# Mutating a minibinder against a clostridial four helix bundle protein

The target was a four helix bundle protein from Clostridia.

Target sequence: MCQSKKEFVLSKQLLRSGTSIGANIREAQEAQSKKDFLSKMGIALKEASETCYWLELLMVTDYLTSDEGKSLYSDSVELRKMLSSIVKSTKEKI

Starting minibinder: SEIEGWIDIAEFVVKNGDEAQVEFFARFLARLFGASEEELVRALLHAKENGPSEEYREKLRELLEQ

Predicted structure:
């Protein structure tokens, strides 16, 4: 009965996490040193990773069992990996 | 706001990601906000080629608010 309700709640968590992730990315883009940039991006990546960890924990405990929930988790993992890859390549070019 | 946060993330991805990463992120945003996948992919790829602008941010805002 409530597969879409679980995905809705998890989507709202992920949607809300964007506020903090985005704020730290915006500050990082205004950084005047590589160290300051990496510090702010590190905070953003940590917040993304915490969301992924929470979703992973629900899957391991079989609480998150819908195909929609698994798809959201998979997207969240790929988002974190994408952001981490972009940060790494940007660090190398700075 | 939540939309502004995701727009900031989108700008970062557009400026620093490759085409495949931008397209993935656009599709991700469409699913997250229930917005048009095609329009978001087009908007972000256009911004990648031409540089994000305030006009781009306004367009993205409109797409995410439907």
């Amino acid at each position: 009965m409530c597969q879409s309700k679980k995905e809705f709640v998890l989507s709202k968590q992920l949607l809300r996490s964007g506020t903090s992730i985005g704020a730290n990315i915006r500050e990082a883009q205004e950084a005047q040193s590589k160290k300051d940039f990496l510090s702010k991006m590190g905070i953003a990546l940590k917040e993304a990773s915490e969301t992924c960890y929470w979703l992973e924990l629900l899957m391991v405990t079989d609480y998150l069992t819908s195909d929609e929930g698994k798809s959201l988790y998979s997207d969240s993992v790929e988002l974190r990996k994408m952001l981490s890859s972009i940060v790494k390549s940007t660090k190398e070019k700075i | 706001s939540e939309i502004e946060g995701w727009i900031d993330i989108a700008e970062f991805v557009v400026k620093n990601g490759d085409e495949a990463q931008v397209e993935f992120f656009a599709r991700f945003l469409a699913r997250l906000f229930g917005a048009s996948e095609e329009e978001l992919v087009r908007a972000l790829l256009h911004a990648k080629e031409n540089g994000p602008s305030e006009e781009y941010r306004e367009k993205l805002r409109e797409l995410l608010e439907q």

All structures and binding effects here were predicted by a model, and experiments might show something different.

## Design 1: I9R/F24Y

I9R/F24Y was computed to be unfavorable against the starting design. Binder I9 had rested against target I21, G22 and I25, and binder F24 against target E78 and M82. The mutant could not be placed reliably. A charged arginine probably suited that nonpolar patch poorly, though the tyrosine may also have contributed.

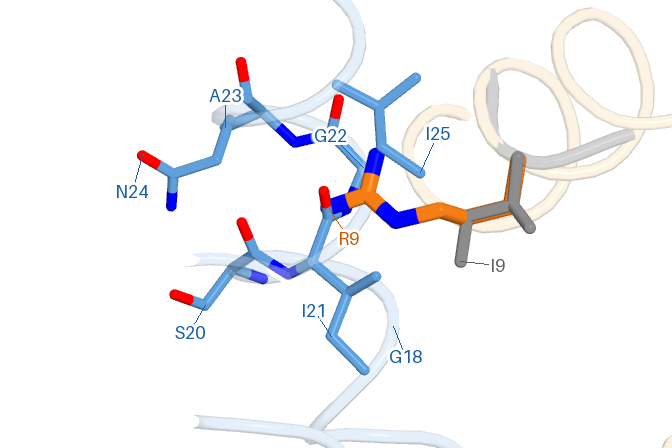
I9R overlaid on the earlier pose near target I21, G22 and I25, with the old side chain gray, the new one orange and target residues blue. Only one of the repeated predictions is pictured each time, with dashes for its possible hydrogen bonds; the text follows the consensus of the predictions, so the two can differ.

## Design 2: Q21L/L32Q

The helix 2 pair Q21L/L32Q also came out unfavorable. Binder Q21 had lain against target M82 and I86, and binder L32 against target S11 and L15. No dependable pose emerged, but a polar amide was plausibly a poor partner for the target's L15.

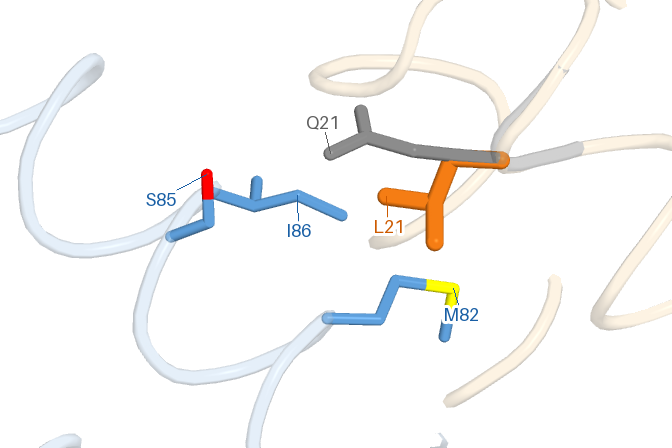
Q21L overlaid on the earlier pose beside target M82, S85 and I86.

## Design 3: W6Q/Q21Y/F25I/R31H

W6Q/Q21Y/F25I/R31H was computed to be unfavorable, and its placement was uncertain. Binder W6 had hydrogen-bonded to the target's L15 backbone and covered its L15, G18 and L79. Binder Q21 and F25 had shared target M82, while binder R31 formed a salt bridge with target D75. With so much replaced, no single mutation could be blamed.

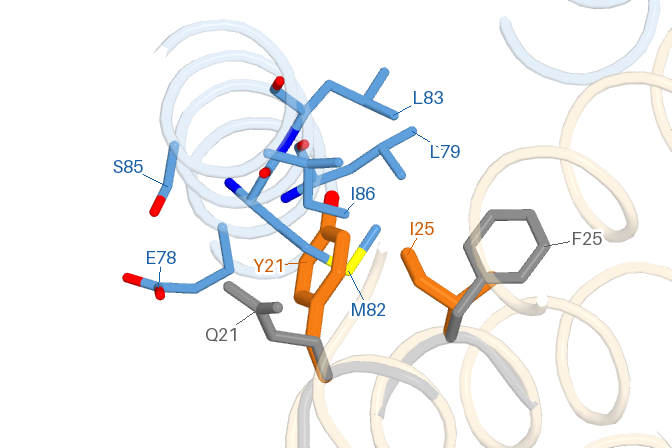
Q21Y/F25I overlaid on the earlier pose near target L79, M82 and I86.

## Design 4: E2A/E11D/A43L

E2A/E11D/A43L was computed to be favorable and became the current lead. In helix 1, E2 had leaned on target L15 and R16, whereas A2 made a backbone hydrogen bond to target T19. Binder D11 and L43 had no lasting target contact, and V13 lost its contact with target M82. The new hydrogen bond may have helped, but the three mutations were carried forward without being separated.

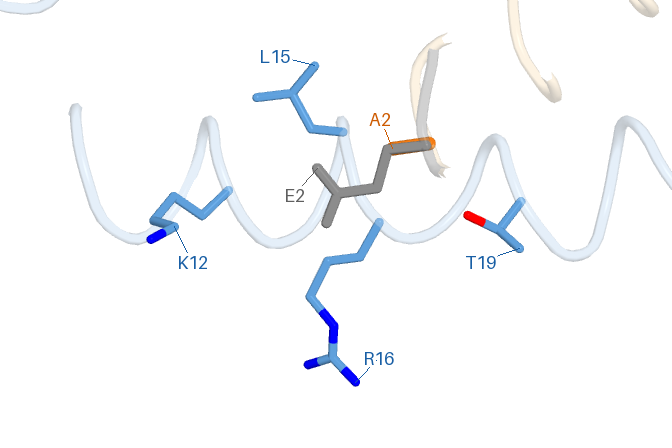
E2A beside target L15, R16 and T19.

## Design 5: G5S/W6F/D11E/L43A

Against the new lead, G5S/W6F/D11E/L43A was strongly unfavorable in the calculation, with no trustworthy pose. Binder G5 had skimmed target G18, T19 and G22, while the two reversions involved no steady contact. Phenylalanine lacks tryptophan's ring NH, so losing the hydrogen bond from binder W6 to the target's L15 backbone was one likely cost.

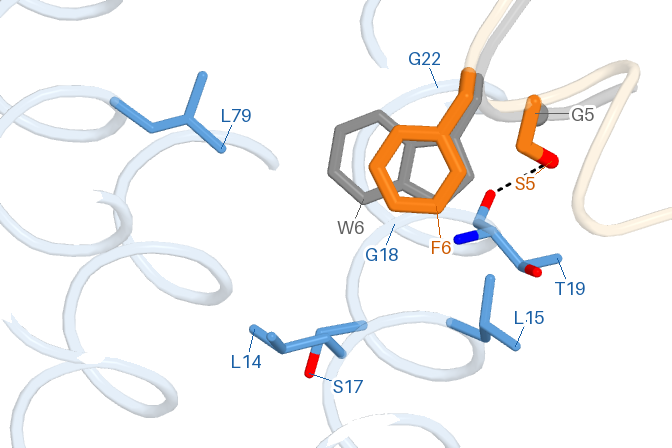
G5S/W6F near target L15, G18, T19 and L79.

## Design 6: W6F/R31L

W6F/R31L was likewise computed to be strongly unfavorable, and the complex was poorly defined. Neither replacement could supply the original polar interaction: the bond from binder W6 to the target backbone, or the salt bridge from binder R31 to target D75. The recurrence of W6F suggested that the tryptophan mattered, without isolating it.

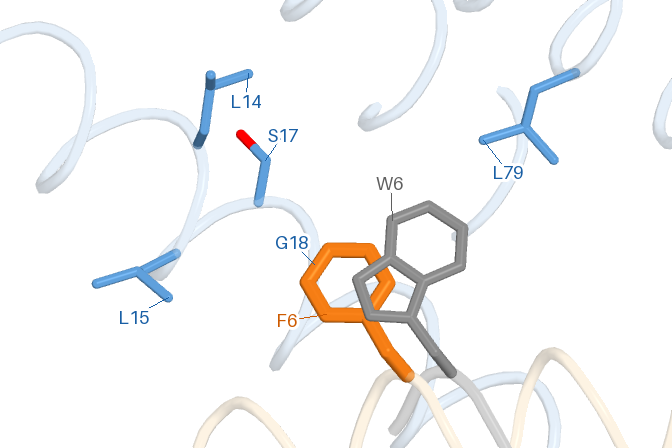
W6F among target L14, L15, G18 and L79.

## Design 7: V13N/F24Y/F25L

The prediction for V13N/F24Y/F25L was strongly unfavorable. Binder V13 had touched target I86, and the two phenylalanines had together covered target E78, L79 and M82. With no reliable pose to inspect, the likeliest reading was that added polarity and a lost ring suited this largely hydrophobic stretch badly.

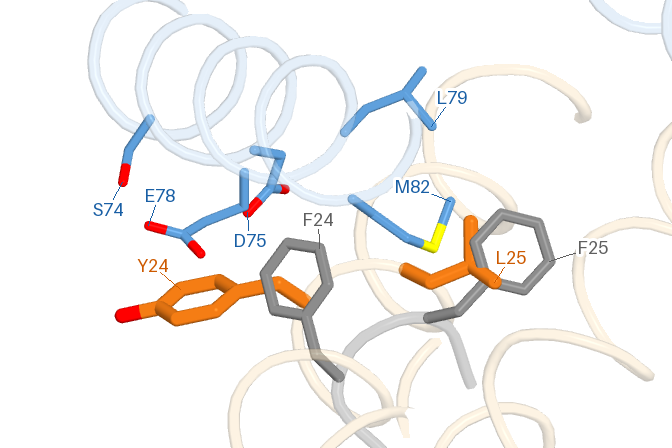
F24Y/F25L facing target E78, L79 and M82.

## Design 8: G5S/K15E/E23K/K59Y

G5S/K15E/E23K/K59Y was computed to be unfavorable. Binder S5 gained a hydrogen bond to the target's T19 backbone, and binder E15 one to target Q29, while the other two mutations stayed off the interface. Among other shifts, the bonds from binder A2 to target T19 and from binder W6 to target L15 disappeared. The new bonds apparently did not repay those losses.

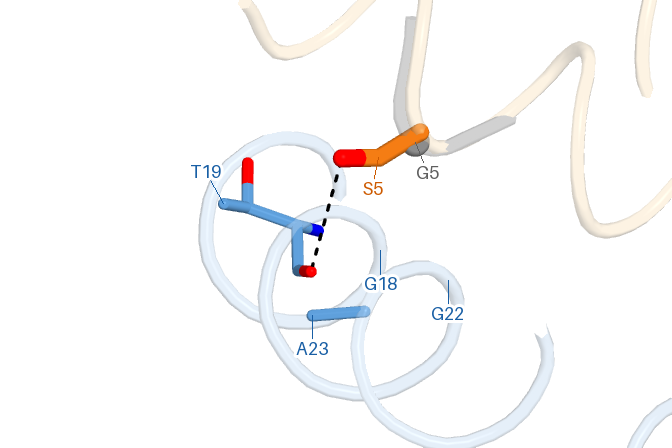
G5S beside target G18, T19 and G22.

## Design 9: D8N/Q21H

A favorable prediction made D8N/Q21H part of the current lead. Binder N8 lay against target G22 and R26, without the salt bridge that aspartate had made to that arginine. Binder H21 kept glutamine's contacts with target M82 and I86 but not its hydrogen bond to S85, and binder V13 regained target M82. Better packing may have outweighed the polar losses, though neither mutation was tested alone.

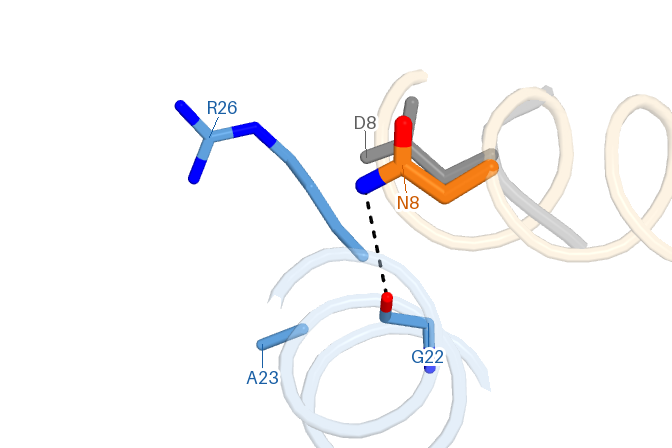
D8N beside target G22, A23 and R26.

## Design 10: W6F/I9W/N16Y/F24V

W6F/I9W/N16Y/F24V was computed to be strongly unfavorable and yielded no credible pose. Binder N16 had only grazed the target, but W6, I9 and F24 had all been well engaged. Tryptophan may have been too bulky beside target I21 and I25, and valine too short to reach target E78 and M82.

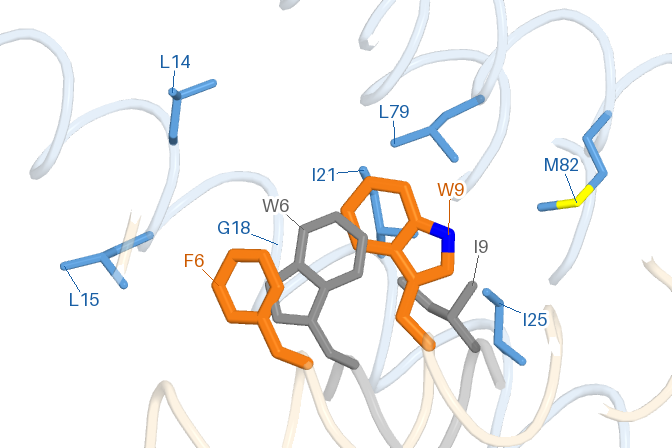
W6F/I9W near target L15, G18, I21 and I25.

## Design 11: E39R/L40I

E39R/L40I was computed to be essentially neutral and was not kept. Neither of these helix 3 positions engaged the target steadily before or after mutation, which fitted the result.

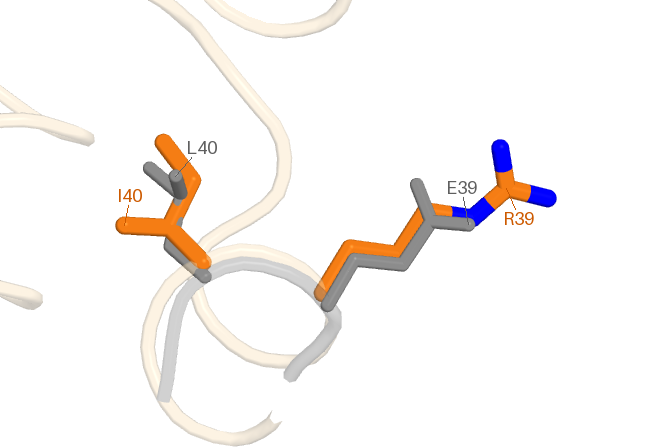
E39R/L40I, with no target residue close enough to be drawn.

## Design 12: N16Y/A20S/L40I/E62R

The model found N16Y/A20S/L40I/E62R unfavorable. Binder Y16 settled against target T90, which asparagine had merely brushed, and the other three positions made no persistent contact. The contacts did not explain the decline.

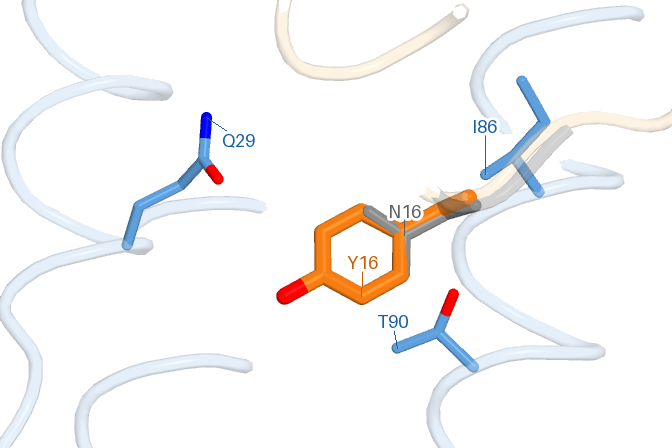
N16Y near target Q29, I86 and T90.

## Design 13: S1A/I9L/F12Y/N16I

S1A/I9L/F12Y/N16I was computed to be strongly unfavorable, leaving the binder's position unresolved. Binder S1 and N16 had been peripheral, but F12 had nestled among target I25, Q29, M41, L83, I86 and V87. Burying a hydroxyl in that mostly nonpolar pocket could have been costly, as could reshaping the binder's neighboring I9.

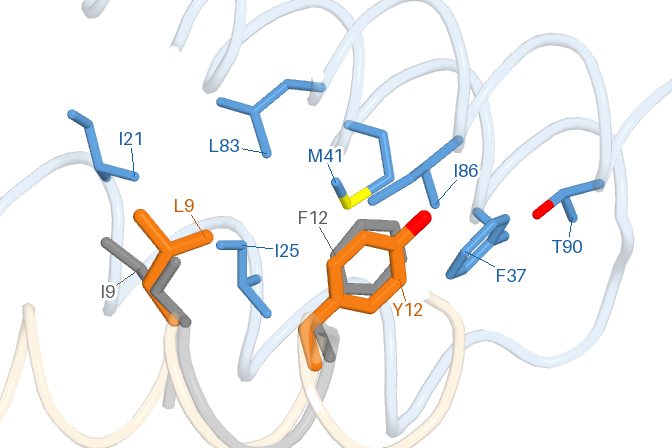
I9L/F12Y among target I21, I25, M41, L83 and I86.

## Design 14: F33Y/L40I/K59R

For F33Y/L40I/K59R, the computed effect was unfavorable. Binder Y33 met target L15 as phenylalanine had, and binder I40 and R59 remained outside the interface. Binder A2 lost contact with target L15, a small change that left the cause unclear.

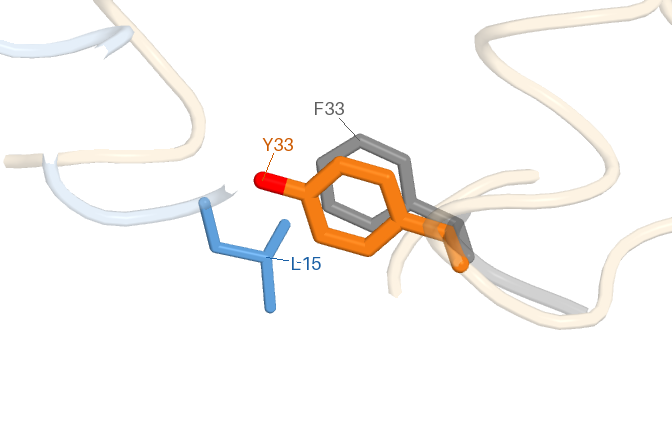
F33Y beside target L15.

## Design 15: F25V/L32A

Shortening two helix 2 side chains with F25V/L32A was computed to be strongly unfavorable. Binder V25 kept target M82 but no longer reached L79. Binder A32 only brushed target S11, where leucine had covered target L14 and L15, and binder I9 lost target I25. Despite gains elsewhere, the smaller side chains probably left the hydrophobic interface underfilled.

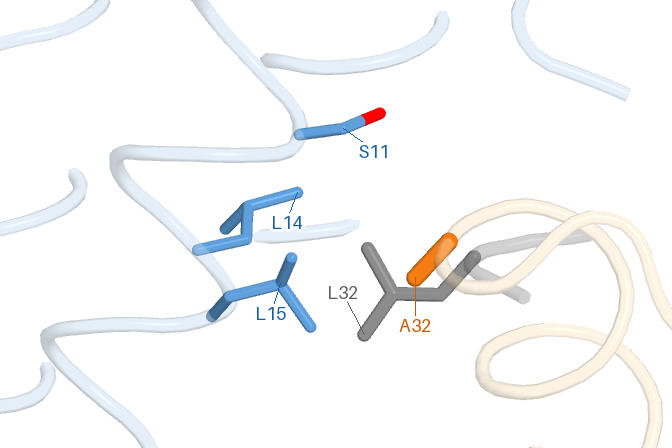
L32A near target S11, L14 and L15.

## Design 16: A2P/F24M/F25M

A2P/F24M/F25M gave an unfavorable prediction. Binder P2, which has no backbone NH, lost the hydrogen bond to target T19. Binder M24 scarcely reached target E78 and M82, binder M25 lost target L79, and binder W6 no longer packed against target L15. Flexible methionines seemed to cover this surface less well than aromatic rings.

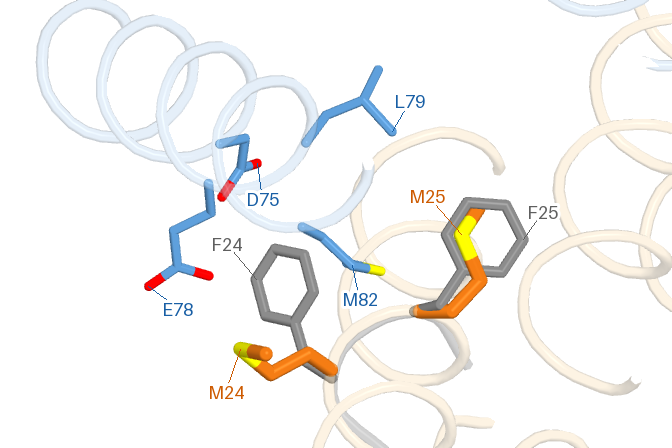
F24M/F25M facing target E78, L79 and M82.

## Design 17: N8I/G17V

N8I/G17V was computed to be strongly unfavorable, with no convincing arrangement of the complex. Binder N8 had contacted target G22 and R26, while the binder's loop residue G17 had grazed target I86. Isoleucine may have fitted poorly beside the arginine, or valine may have strained a turn that needed glycine.

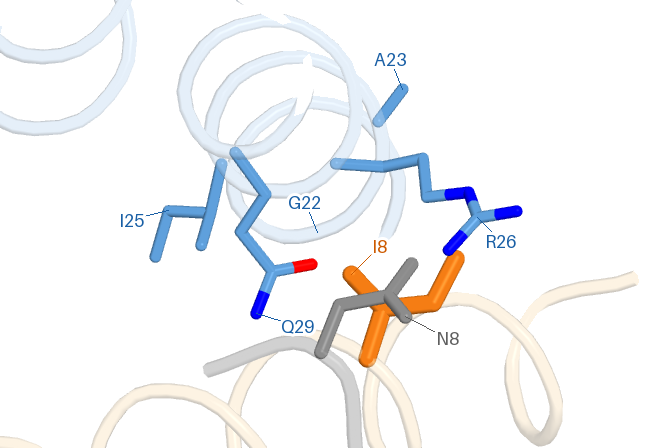
N8I near target G22, I25 and R26.

## Design 18: A20S/E23R/F33Y/Y56F

A20S/E23R/F33Y/Y56F was computed to be favorable and became the current lead. Binder Y33 preserved the contact with target L15, the other three mutations made no steady contact, and binder D11 gained a hydrogen bond to target Q29. A20S and F33Y had each appeared in an unfavorable design, so the benefit may have been an indirect effect of E23R, Y56F or the combination.

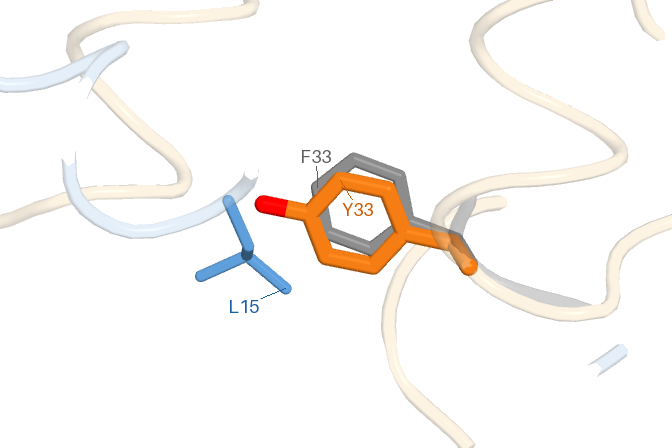
F33Y next to target L15.

## Design 19: V13I/F24H/G34A

V13I/F24H/G34A came out strongly unfavorable and could not be positioned with confidence. Binder V13 had fitted against target M82 and I86, and binder F24 against target E78, L79 and M82, while the loop glycine had no stable contact. A more polar ring, crowding by isoleucine or a stiffer loop could each have contributed.

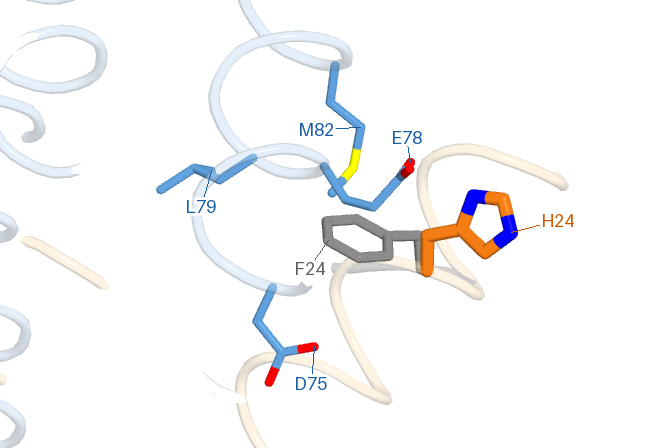
F24H near target E78, L79 and M82.

## The resulting binder and the target's preferences

Design 18 was the best overall and was computed to be far more favorable than the start. It carried E2A/D8N/E11D/A20S/Q21H/E23R/F33Y/A43L/Y56F, and its interface was confidently predicted.

Final sequence: SAIEGWINIADFVVKNGDESHVRFFARFLARLYGASEEELVRLLLHAKENGPSEEFREKLRELLEQ

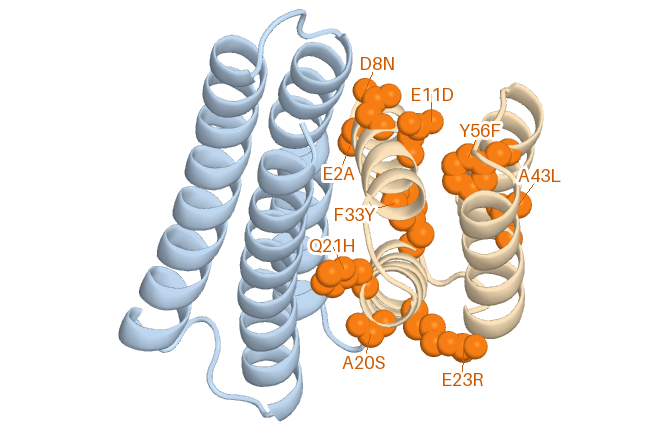
The final complex, with the target pale blue, the binder pale orange and side chains that differ from the start as orange spheres.

The predictions favored keeping a hydrophobic face across binder helices 1 and 2. On helix 1, this meant tryptophan at position 6, bonded to the target's L15 backbone, isoleucine at 9 against target I21 and I25, phenylalanine at 12 in the pocket around target M41 and L83, and valine at 13 against target M82 and I86. On helix 2, it meant phenylalanines at 24 and 25 over target L79 and M82, leucine at 32 on target L14 and L15, and an aromatic ring at 33. Binder F28 covered target L14, D75 and L79 but was never varied.

Around that core, the favored binder paired its A2 backbone with target T19, its N8 with the target's G22 backbone, its D11 with target Q29, its H21 with target S85 and its R31 with target D75. The predicted gains came from mutations at this rim or away from the interface. Designs that shrank the core side chains, made them more polar or replaced W6 were consistently disfavored, although every design combined mutations, so the preference at any one position remained an inference.